# Substitutions in a nanobody against NADPH-dependent 7-cyano-7-deazaguanine reductase

The target was NADPH-dependent 7-cyano-7-deazaguanine reductase from Actinomycetes.

Target sequence: MDAGGLETFPAPAGIGVVRFRTAELTAFCPVTAQPDLYAMDFGYLPDDRCLESKSFKLYLHSFRDRGIFCETLAVTLLQDLVAVLRPRAATVRLEQQVRGGLVLHAQADHEGGVR

Starting nanobody, numbered sequentially along the chain: QVQLQESGGGLVAAGGSLRLSCAASGNTFSIKIMGWYRQAPGKERELVASISSDGSTNYADSVKGRFTISRDNAKNTVYLAMASLKPEDTAVYYCAASDFFFPALGRMLEGTVDYWGQGTQVTVSS

A model of the two together, with the target as the first chain:
């Protein structure tokens, strides 16, 4: 499922920061074709829309068959989420699980420019 | 896991000064922003000042010009220098830290705080 499957609902009055975390995001390394496991931390400050969580879970699952670099994945997630949410601010941070003694962190940030 | 240890609170006369310290220990390399909140009796907790990992600072309007937040990167310690203290500054002051903040906002949001200190009392006598 691509970004077209992400669903939103009206943000309730009074909502502040909304944050999604998971340790179960999977994709493939584009070089080795081995699975890459990620911890993901996504936060946003809603304007008028909130992200529907079931559609988001399915969207994240769709990456399991995709070859993608960690840095590209972070940017892709942010761009897709910003397109459907148009939030006041948003941040995606990924931590790629250790292989060979390296831990990779990638972060993508968005400012909506309003208030 | 991160542990926050505050120090430097106490009783001080109006017009006086205090310096609060917050030492962070444990897995601190992930911390992106630290700050100070305060809570007076019967009031909601409010952000006093924050400092991001790139050194950007933010202050509540009520303390601008009187309080200064700073960071010692080598010690993972954040300081709040409080000058020209007023009785209205009386509160429990809490150190806060988060591995997450919105760079575009440049300040800490309470909903993103991952770690809290136990608090230190500041009392300003008239």
């Amino acid at each position: 499922m691509d970004a077209g499957g992400l669903e939103t609902f009206p943000a309730p009055a009074g909502i502040g920061v909304v944050r999604f975390r998971t340790a179960e995001l999977t994709a493939f390394c584009p070089v080795t074709a081995q699975p890459d496991l990620y911890a993901m931390d996504f936060g946003y400050l809603p304007d008028d829309r909130c992200l529907e969580s079931k559609s988001f879970k399915l969207y994240l699952h769709s990456f399991r068959d995709r070859g993608i670099f960690c840095e590209t994945l972070a940017v892709t997630l942010l761009q897709d989420l910003v397109a459907v949410l148009r939030p006041r601010a948003a941040t995606v941070r990924l931590e790629q699980q250790v292989r060979g003694g390296l831990v990779l962190h990638a972060q993508a940030d968005h400012e909506g420019g309003v208030r | 896991q991160v542990q926050l240890q505050e120090s430097g609170g106490g009783l001080v006369a109006a017009g006086g000064s205090l310096r609060l310290s917050c030492a962070a220990s444990g897995n601190t390399f992930s911390i992106k922003i630290m700050g100070w909140y305060r809570q007076a009796p019967g009031k909601e907790r409010e952000l006093v000042a924050s400092i991001s990992s790139d050194g950007s600072t933010n202050y509540a309007d009520s303390v601008k010009g009187r309080f200064t937040i700073s960071r010692d990167n080598a010690k993972n310690t954040v300081y709040l220098a409080m000058a020209s203290l007023k009785p209205e500054d009386t509160a429990v002051y809490y150190c806060a830290a988060s591995d997450f903040f919105f760079p575009a906002l440049g300040r800490m949001l309470e909903g993103t705080v991952d770690y809290w200190g136990q608090g230190t009392q500041v009392t300003v006598s008239s």

All structures and binding outcomes described here came from computation, and none was measured in an experiment.

## The CDR3 phenylalanines and CDR1

Note on F100->D with F101->H: predicted binding went down relative to the starting nanobody, which served as the baseline. The pair replaced neighboring phenylalanines in CDR3 with an acid and a polar ring. Neither the baseline nor this design had a reliable placement on the target, so no contact could explain the drop, and the substitutions were not kept.

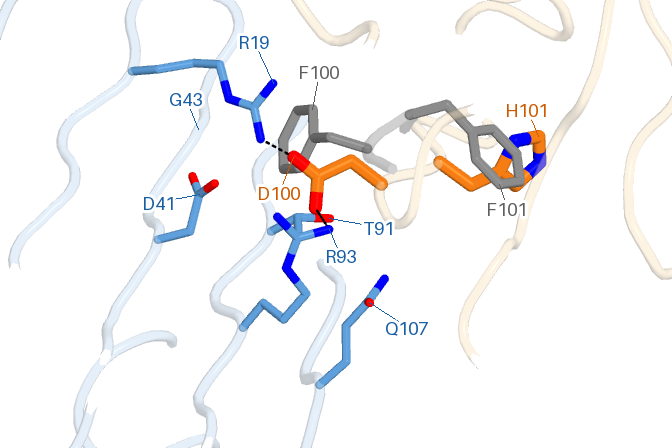
F100->D and F101->H near target R19, D41, T91 and Q107, with old side chains in gray, new ones in orange and target residues in blue. The close-ups each come from a single predicted structure, whose polar contacts are dashed; the description keeps to bonds found in a majority of the models.

For the variant with F102->Y and P103->E, the computed strength of binding shrank. Tyrosine added a hydroxyl to the next CDR3 ring, while glutamate replaced a rigid proline with a flexible, charged side chain. The pose remained uncertain, and the two effects could not be separated. The baseline stayed.

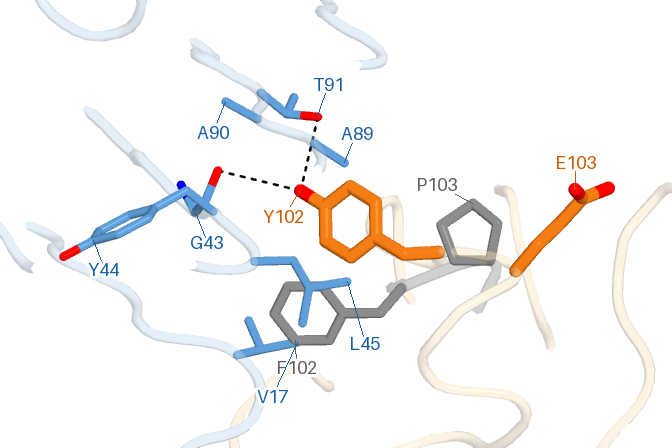
F102->Y and P103->E, with the old binder overlaid on the new pose, near target V17, Y44, L45 and T91.

The predicted binding call for K32->T was essentially no change. This substitution exchanged a long, positive CDR1 side chain for a short, neutral one, and the nanobody still had no settled position. Removing that charge was apparently not enough in itself, and the baseline kept its lysine.

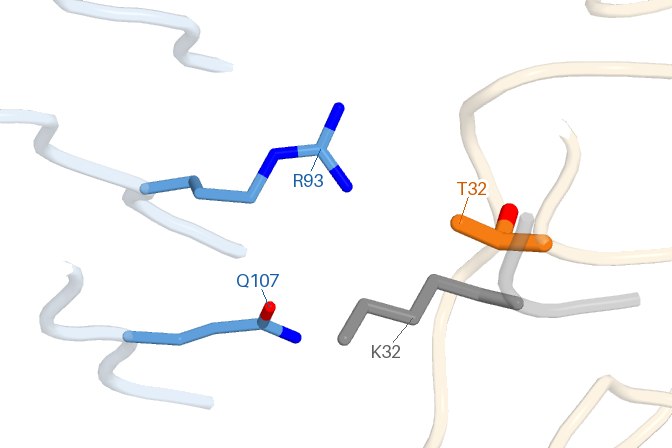
K32->T beside target R93 and Q107.

Next, F100->D was examined together with D114->E. Modelled binding was diminished by the pair. One substitution put a charge in place of a CDR3 ring, and the other lengthened an acid near the end of the loop. With no dependable pose, the cause stayed open, although both designs carrying D100 had now fared worse than the baseline.

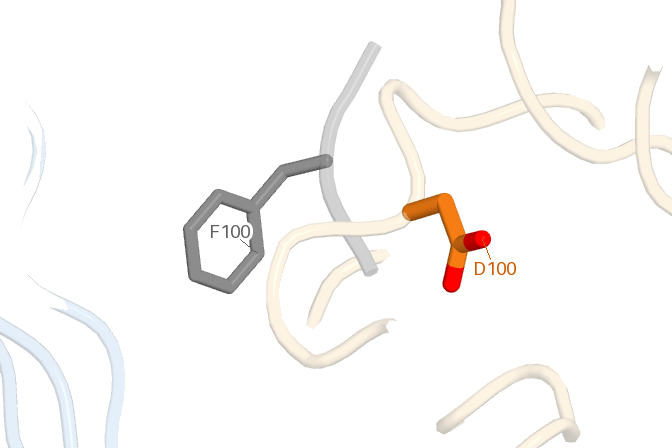
F100->D, with the old binder overlaid on the new pose and no target residue near enough to draw.

## The base of CDR3 and its neighbors

Note on D99->M with D114->L: predicted binding went down. Acids at opposite ends of CDR3 both became hydrophobic, which removed their capacity for salt bridges. The models again gave no trustworthy arrangement of the two proteins, so the loss could not be traced to either position. Both aspartates remained in the baseline.

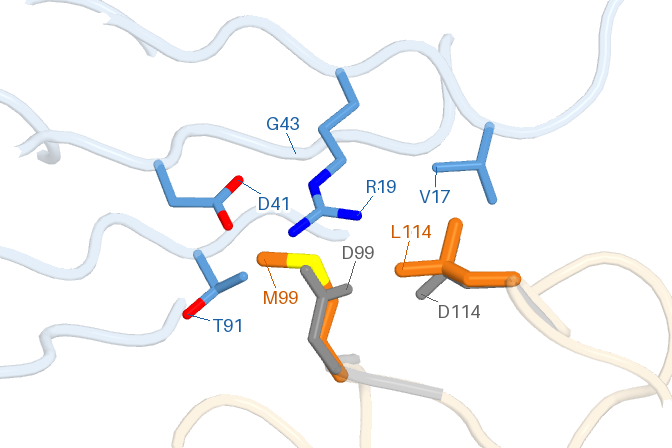
D99->M and D114->L, with the old binder overlaid on the new pose, near target V17, R19, D41 and T91.

For the variant combining F100->D and F102->Y, the expected strength of binding shrank. Each substitution had already appeared in a poorer design with a different partner. Together they made the CDR3 aromatic stretch more polar, which might have been the cost, but the pose was too uncertain to show it. Neither was carried forward.

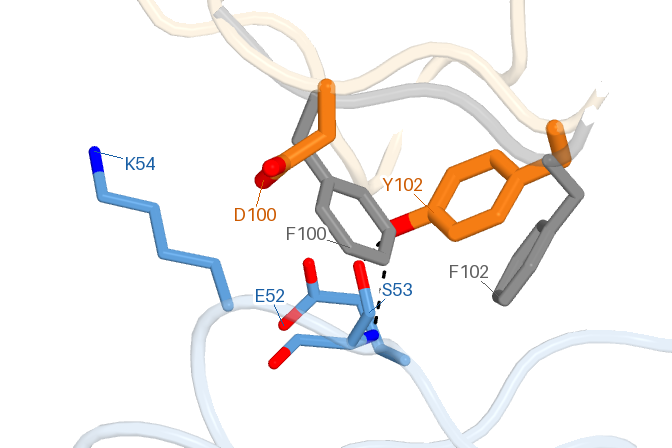
F102->Y and F100->D, with the old binder overlaid on the new pose, near target E52, S53 and K54.

The computed binding call for F102->S was a loss. Serine took away the whole ring and left a small polar group. There were still no credible contacts to compare, but this substitution was made alone, so it suggested that the phenylalanine at binder position 102 was useful. The baseline was unchanged.

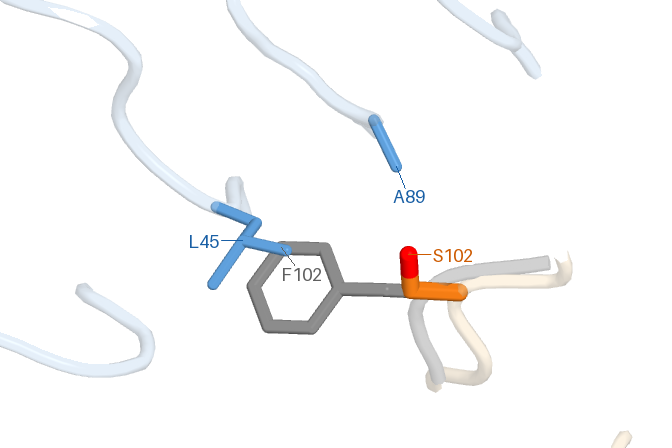
F102->S, with the old binder overlaid on the new pose, near target L45 and A89.

Here K32->Q was examined with D99->N. Predicted binding was greatly enhanced, and the nanobody now took a defined position on the target's strands. Binder Q32 hydrogen-bonded to target R93 and packed against it, while binder N99 only grazed target R19 and R93.

A neutral amide can accept a hydrogen bond from arginine, whereas lysine would be repelled by it. That could explain why glutamine suited position 32, and the shorter threonine tried earlier might not have reached. The light contacts of N99 said little about its role, however, and neither substitution was tested alone. The pair became the new baseline.

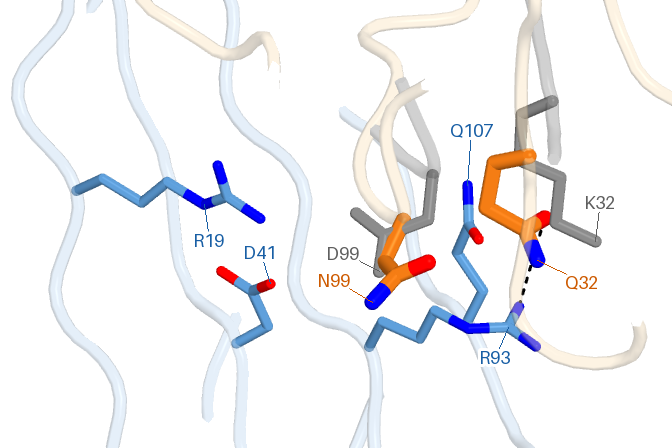
D99->N and K32->Q with target R19, D41, R93 and Q107.

## CDR3 along the target's strands

Note on L109->P: predicted binding went down sharply. Binder L109 had only brushed target V17 and L45, yet with proline there the defined pose disappeared. Such light contacts seemed too small to account for the loss. More probably, proline's restricted backbone and missing amide hydrogen disturbed the shape of CDR3. Leucine was retained.

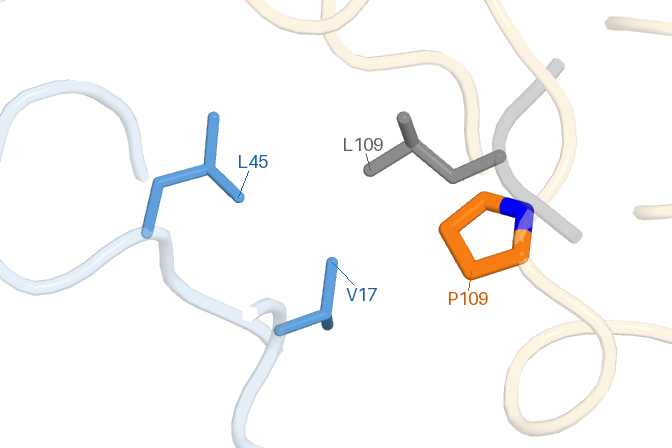
L109->P next to target V17 and L45.

For the F101->V variant, the modelled strength of binding persisted at about the baseline level. Binder F101 had made only marginal contact with target T91 and Q107, and valine did the same. The ring therefore appeared to contribute little to the interface. With no clear advantage, the substitution was not adopted.

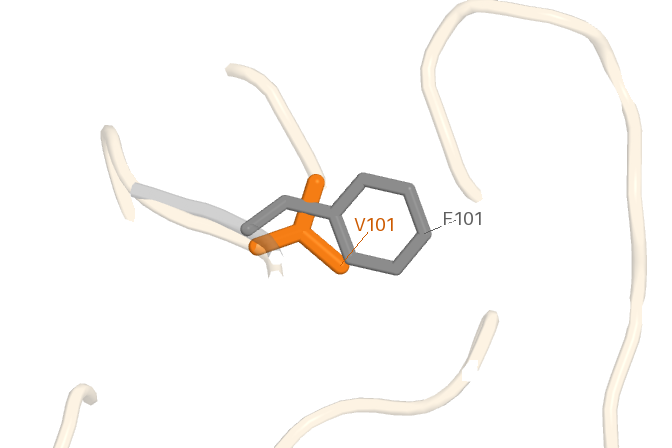
F101->V, with no target residue lying close enough to be drawn.

The predicted binding call for F101->W with T112->V was a loss. Despite its size, tryptophan still only skimmed target T91 and Q107. Binder T112 had packed against target V17 and formed a backbone hydrogen bond to target R19. Valine kept both and added packing against R19. These contacts did not explain the decline. A bulkier ring with little to pack against might have been a burden, but the pair left that unresolved and was set aside.

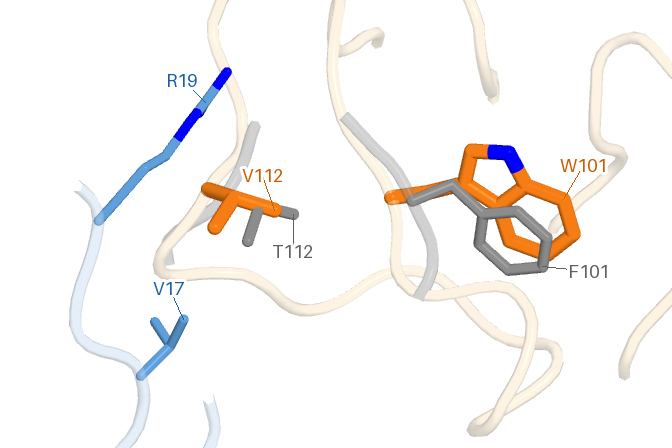
T112->V and F101->W, shown with target V17 and R19.

Next, P103->N was examined. Computed binding was diminished by it. Binder P103 had rested against target D109, and asparagine barely reached that residue. Proline probably supplied both a compact packing surface and a constraint on the loop right after F102. That reading also fitted the earlier, poorer design containing glutamate at this position. Proline stayed in the baseline.

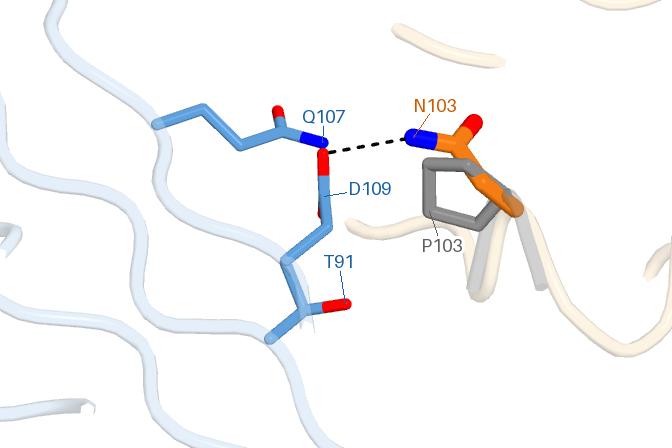
P103->N near target T91, Q107 and D109.

Note on F102->L: predicted binding went down. The binder's phenylalanine had covered a largely nonpolar patch made of target V17, G43, Y44, L45, A89, A90 and T91. Leucine held on to L45, A89, A90 and T91 but lost V17, G43 and Y44. The effects spread along the loop: binder F100 and L109 gained packing on target V17, while binder F100 lost target F42 and binder P103 lost target D109.

Hydrophobicity alone was apparently insufficient. A broad, flat ring seemed to fit best, lying over a strand where glycine left room for it. Serine would have covered even less of the patch, and tyrosine's hydroxyl might have been unwelcome there, though tyrosine had only been tried in pairs. F102 was kept.

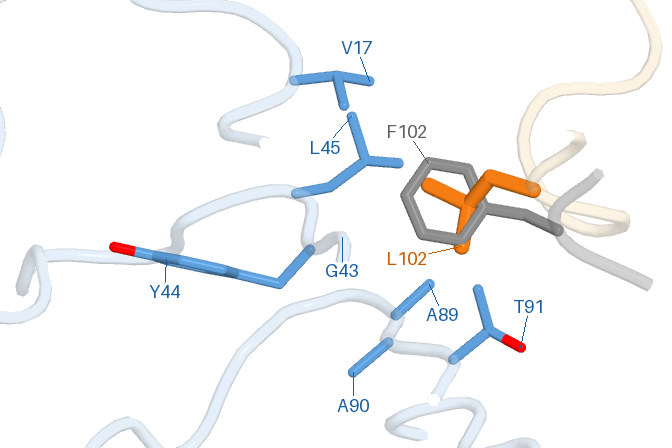
F102->L against target V17, G43, Y44, L45, A89, A90 and T91.

For the variant with F101->A and T112->L, the predicted strength of binding grew. Alanine gave up the faint contact with target Q107 and still grazed target T91. Leucine preserved the packing on target V17 and the backbone hydrogen bond to target R19, and it also packed against R19.

A longer hydrophobic side chain could plausibly lie across the valine and the aliphatic stem of the arginine. Yet V112 had touched the same residues in a design that fared worse, so the difference could have come from leucine's shape, from the small residue at 101, or from both. The two substitutions entered the baseline together.

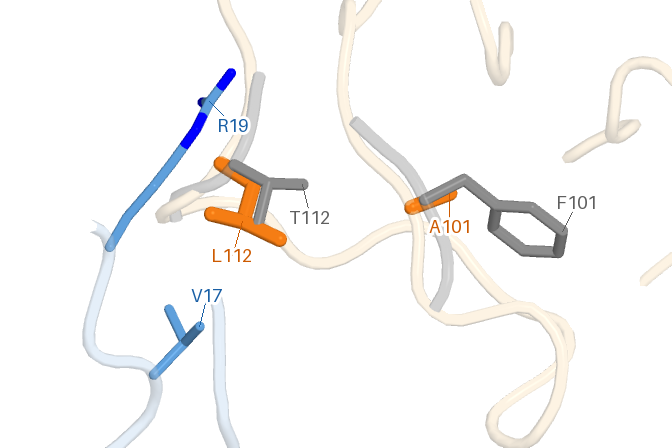
T112->L and F101->A, shown with target V17 and R19.

The modelled binding call for G111->E was a gain. Binder G111 had made no persistent contact, whereas the new glutamate packed against target V17. No salt bridge appeared for it, so the benefit more likely came from its methylene groups covering the valine, or from a less flexible backbone, than from charge pairing. This design became the baseline.

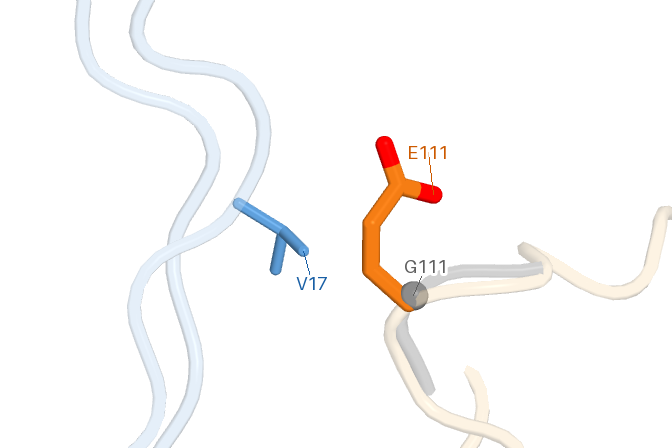
Binder G111->E beside target V17.

## CDR1 and the CDR3 side chains

Here F29->Y in CDR1 was examined with R107->I in CDR3. Predicted binding was greatly diminished. Neither original binder residue had touched the target consistently. Y29 now packed against target H105, and I107 remained without a steady partner, so the contacts did not account for so large a loss. One or both original residues might have supported the loop conformations from within the nanobody. Both were retained.

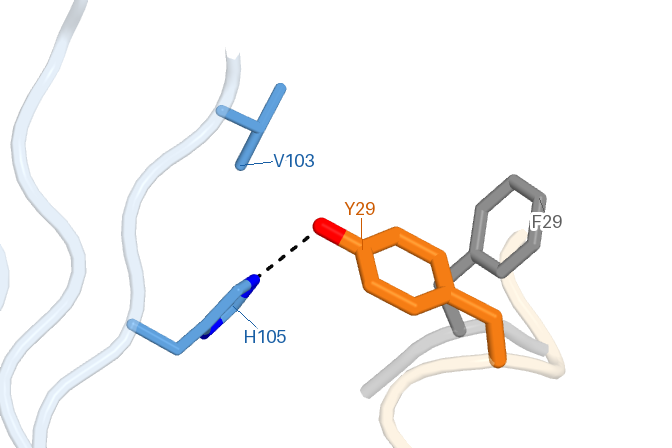
F29->Y near target V103 and H105.

Note on F100->L: predicted binding stayed roughly where it was. Binder F100 had packed against target R19, D41, F42, G43 and T91. Leucine lost F42 and G43 but kept the others, which appeared to be sufficient. This position thus tolerated an aliphatic replacement that position 102 had not. Aspartate here would have offered little nonpolar surface and could have been repelled by target D41, consistent with the earlier poor designs, although it was never tested alone. The baseline kept phenylalanine.

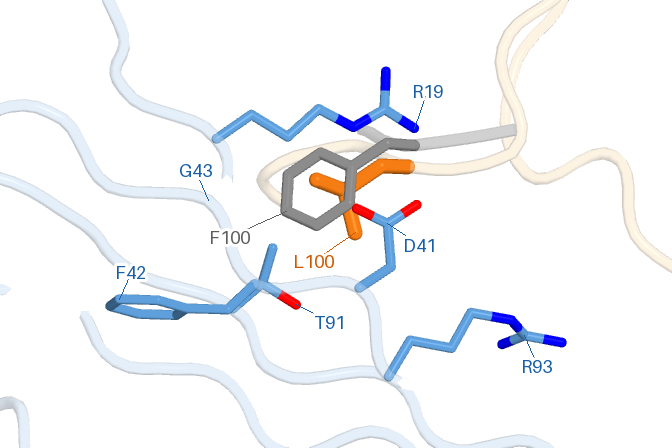
F100->L among target R19, D41, F42, G43, T91 and R93.

## The assembled interface

The best design carried K32->Q, D99->N, F101->A, G111->E and T112->L. Its predicted binding was far better than that of the starting nanobody, and its interface was modelled with moderate confidence.

Final sequence: QVQLQESGGGLVAAGGSLRLSCAASGNTFSIQIMGWYRQAPGKERELVASISSDGSTNYADSVKGRFTISRDNAKNTVYLAMASLKPEDTAVYYCAASNFAFPALGRMLEELVDYWGQGTQVTVSS

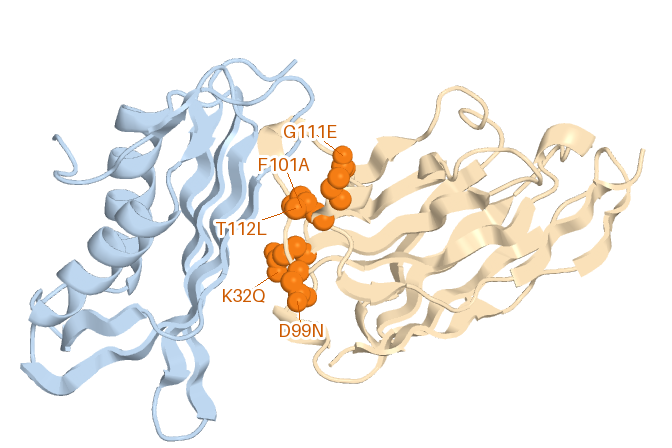
The whole final complex, with the target in pale blue, the binder in pale orange and the side chains that differ from the start as orange spheres.

The predictions favored a binder that laid CDR3 across the target's strands. Binder position 102 was best served by phenylalanine, covering target V17, G43 to L45 and A89 to T91. Position 100 suited a large hydrophobic side chain, either phenylalanine or leucine, against target R19, D41 and T91. Proline was preferred at 103, on target D109, with binder A104 resting on target E111. Position 101 needed no ring.

Around target V17 and R19, the models favored glutamate at binder 111 and leucine at 112, the latter introduced alongside alanine at 101 and retaining a backbone hydrogen bond to R19. Binder D114 formed salt bridges with target R19 and R21, which argued for keeping that aspartate. Neutral amides at binder 32 and 99 were favored as a pair, although the Q32 hydrogen bond to target R93 was not among the main contacts of the final model.

The predictions argued against smaller side chains at binder 102, replacing P103, and putting proline at 109. They also disfavored the combinations containing aspartate at 100, tyrosine at 102 or a replacement for D114, as well as F101->W with T112->V. F29 and R107 were best left alone, since changing them together was costly even though neither had steadily touched the target.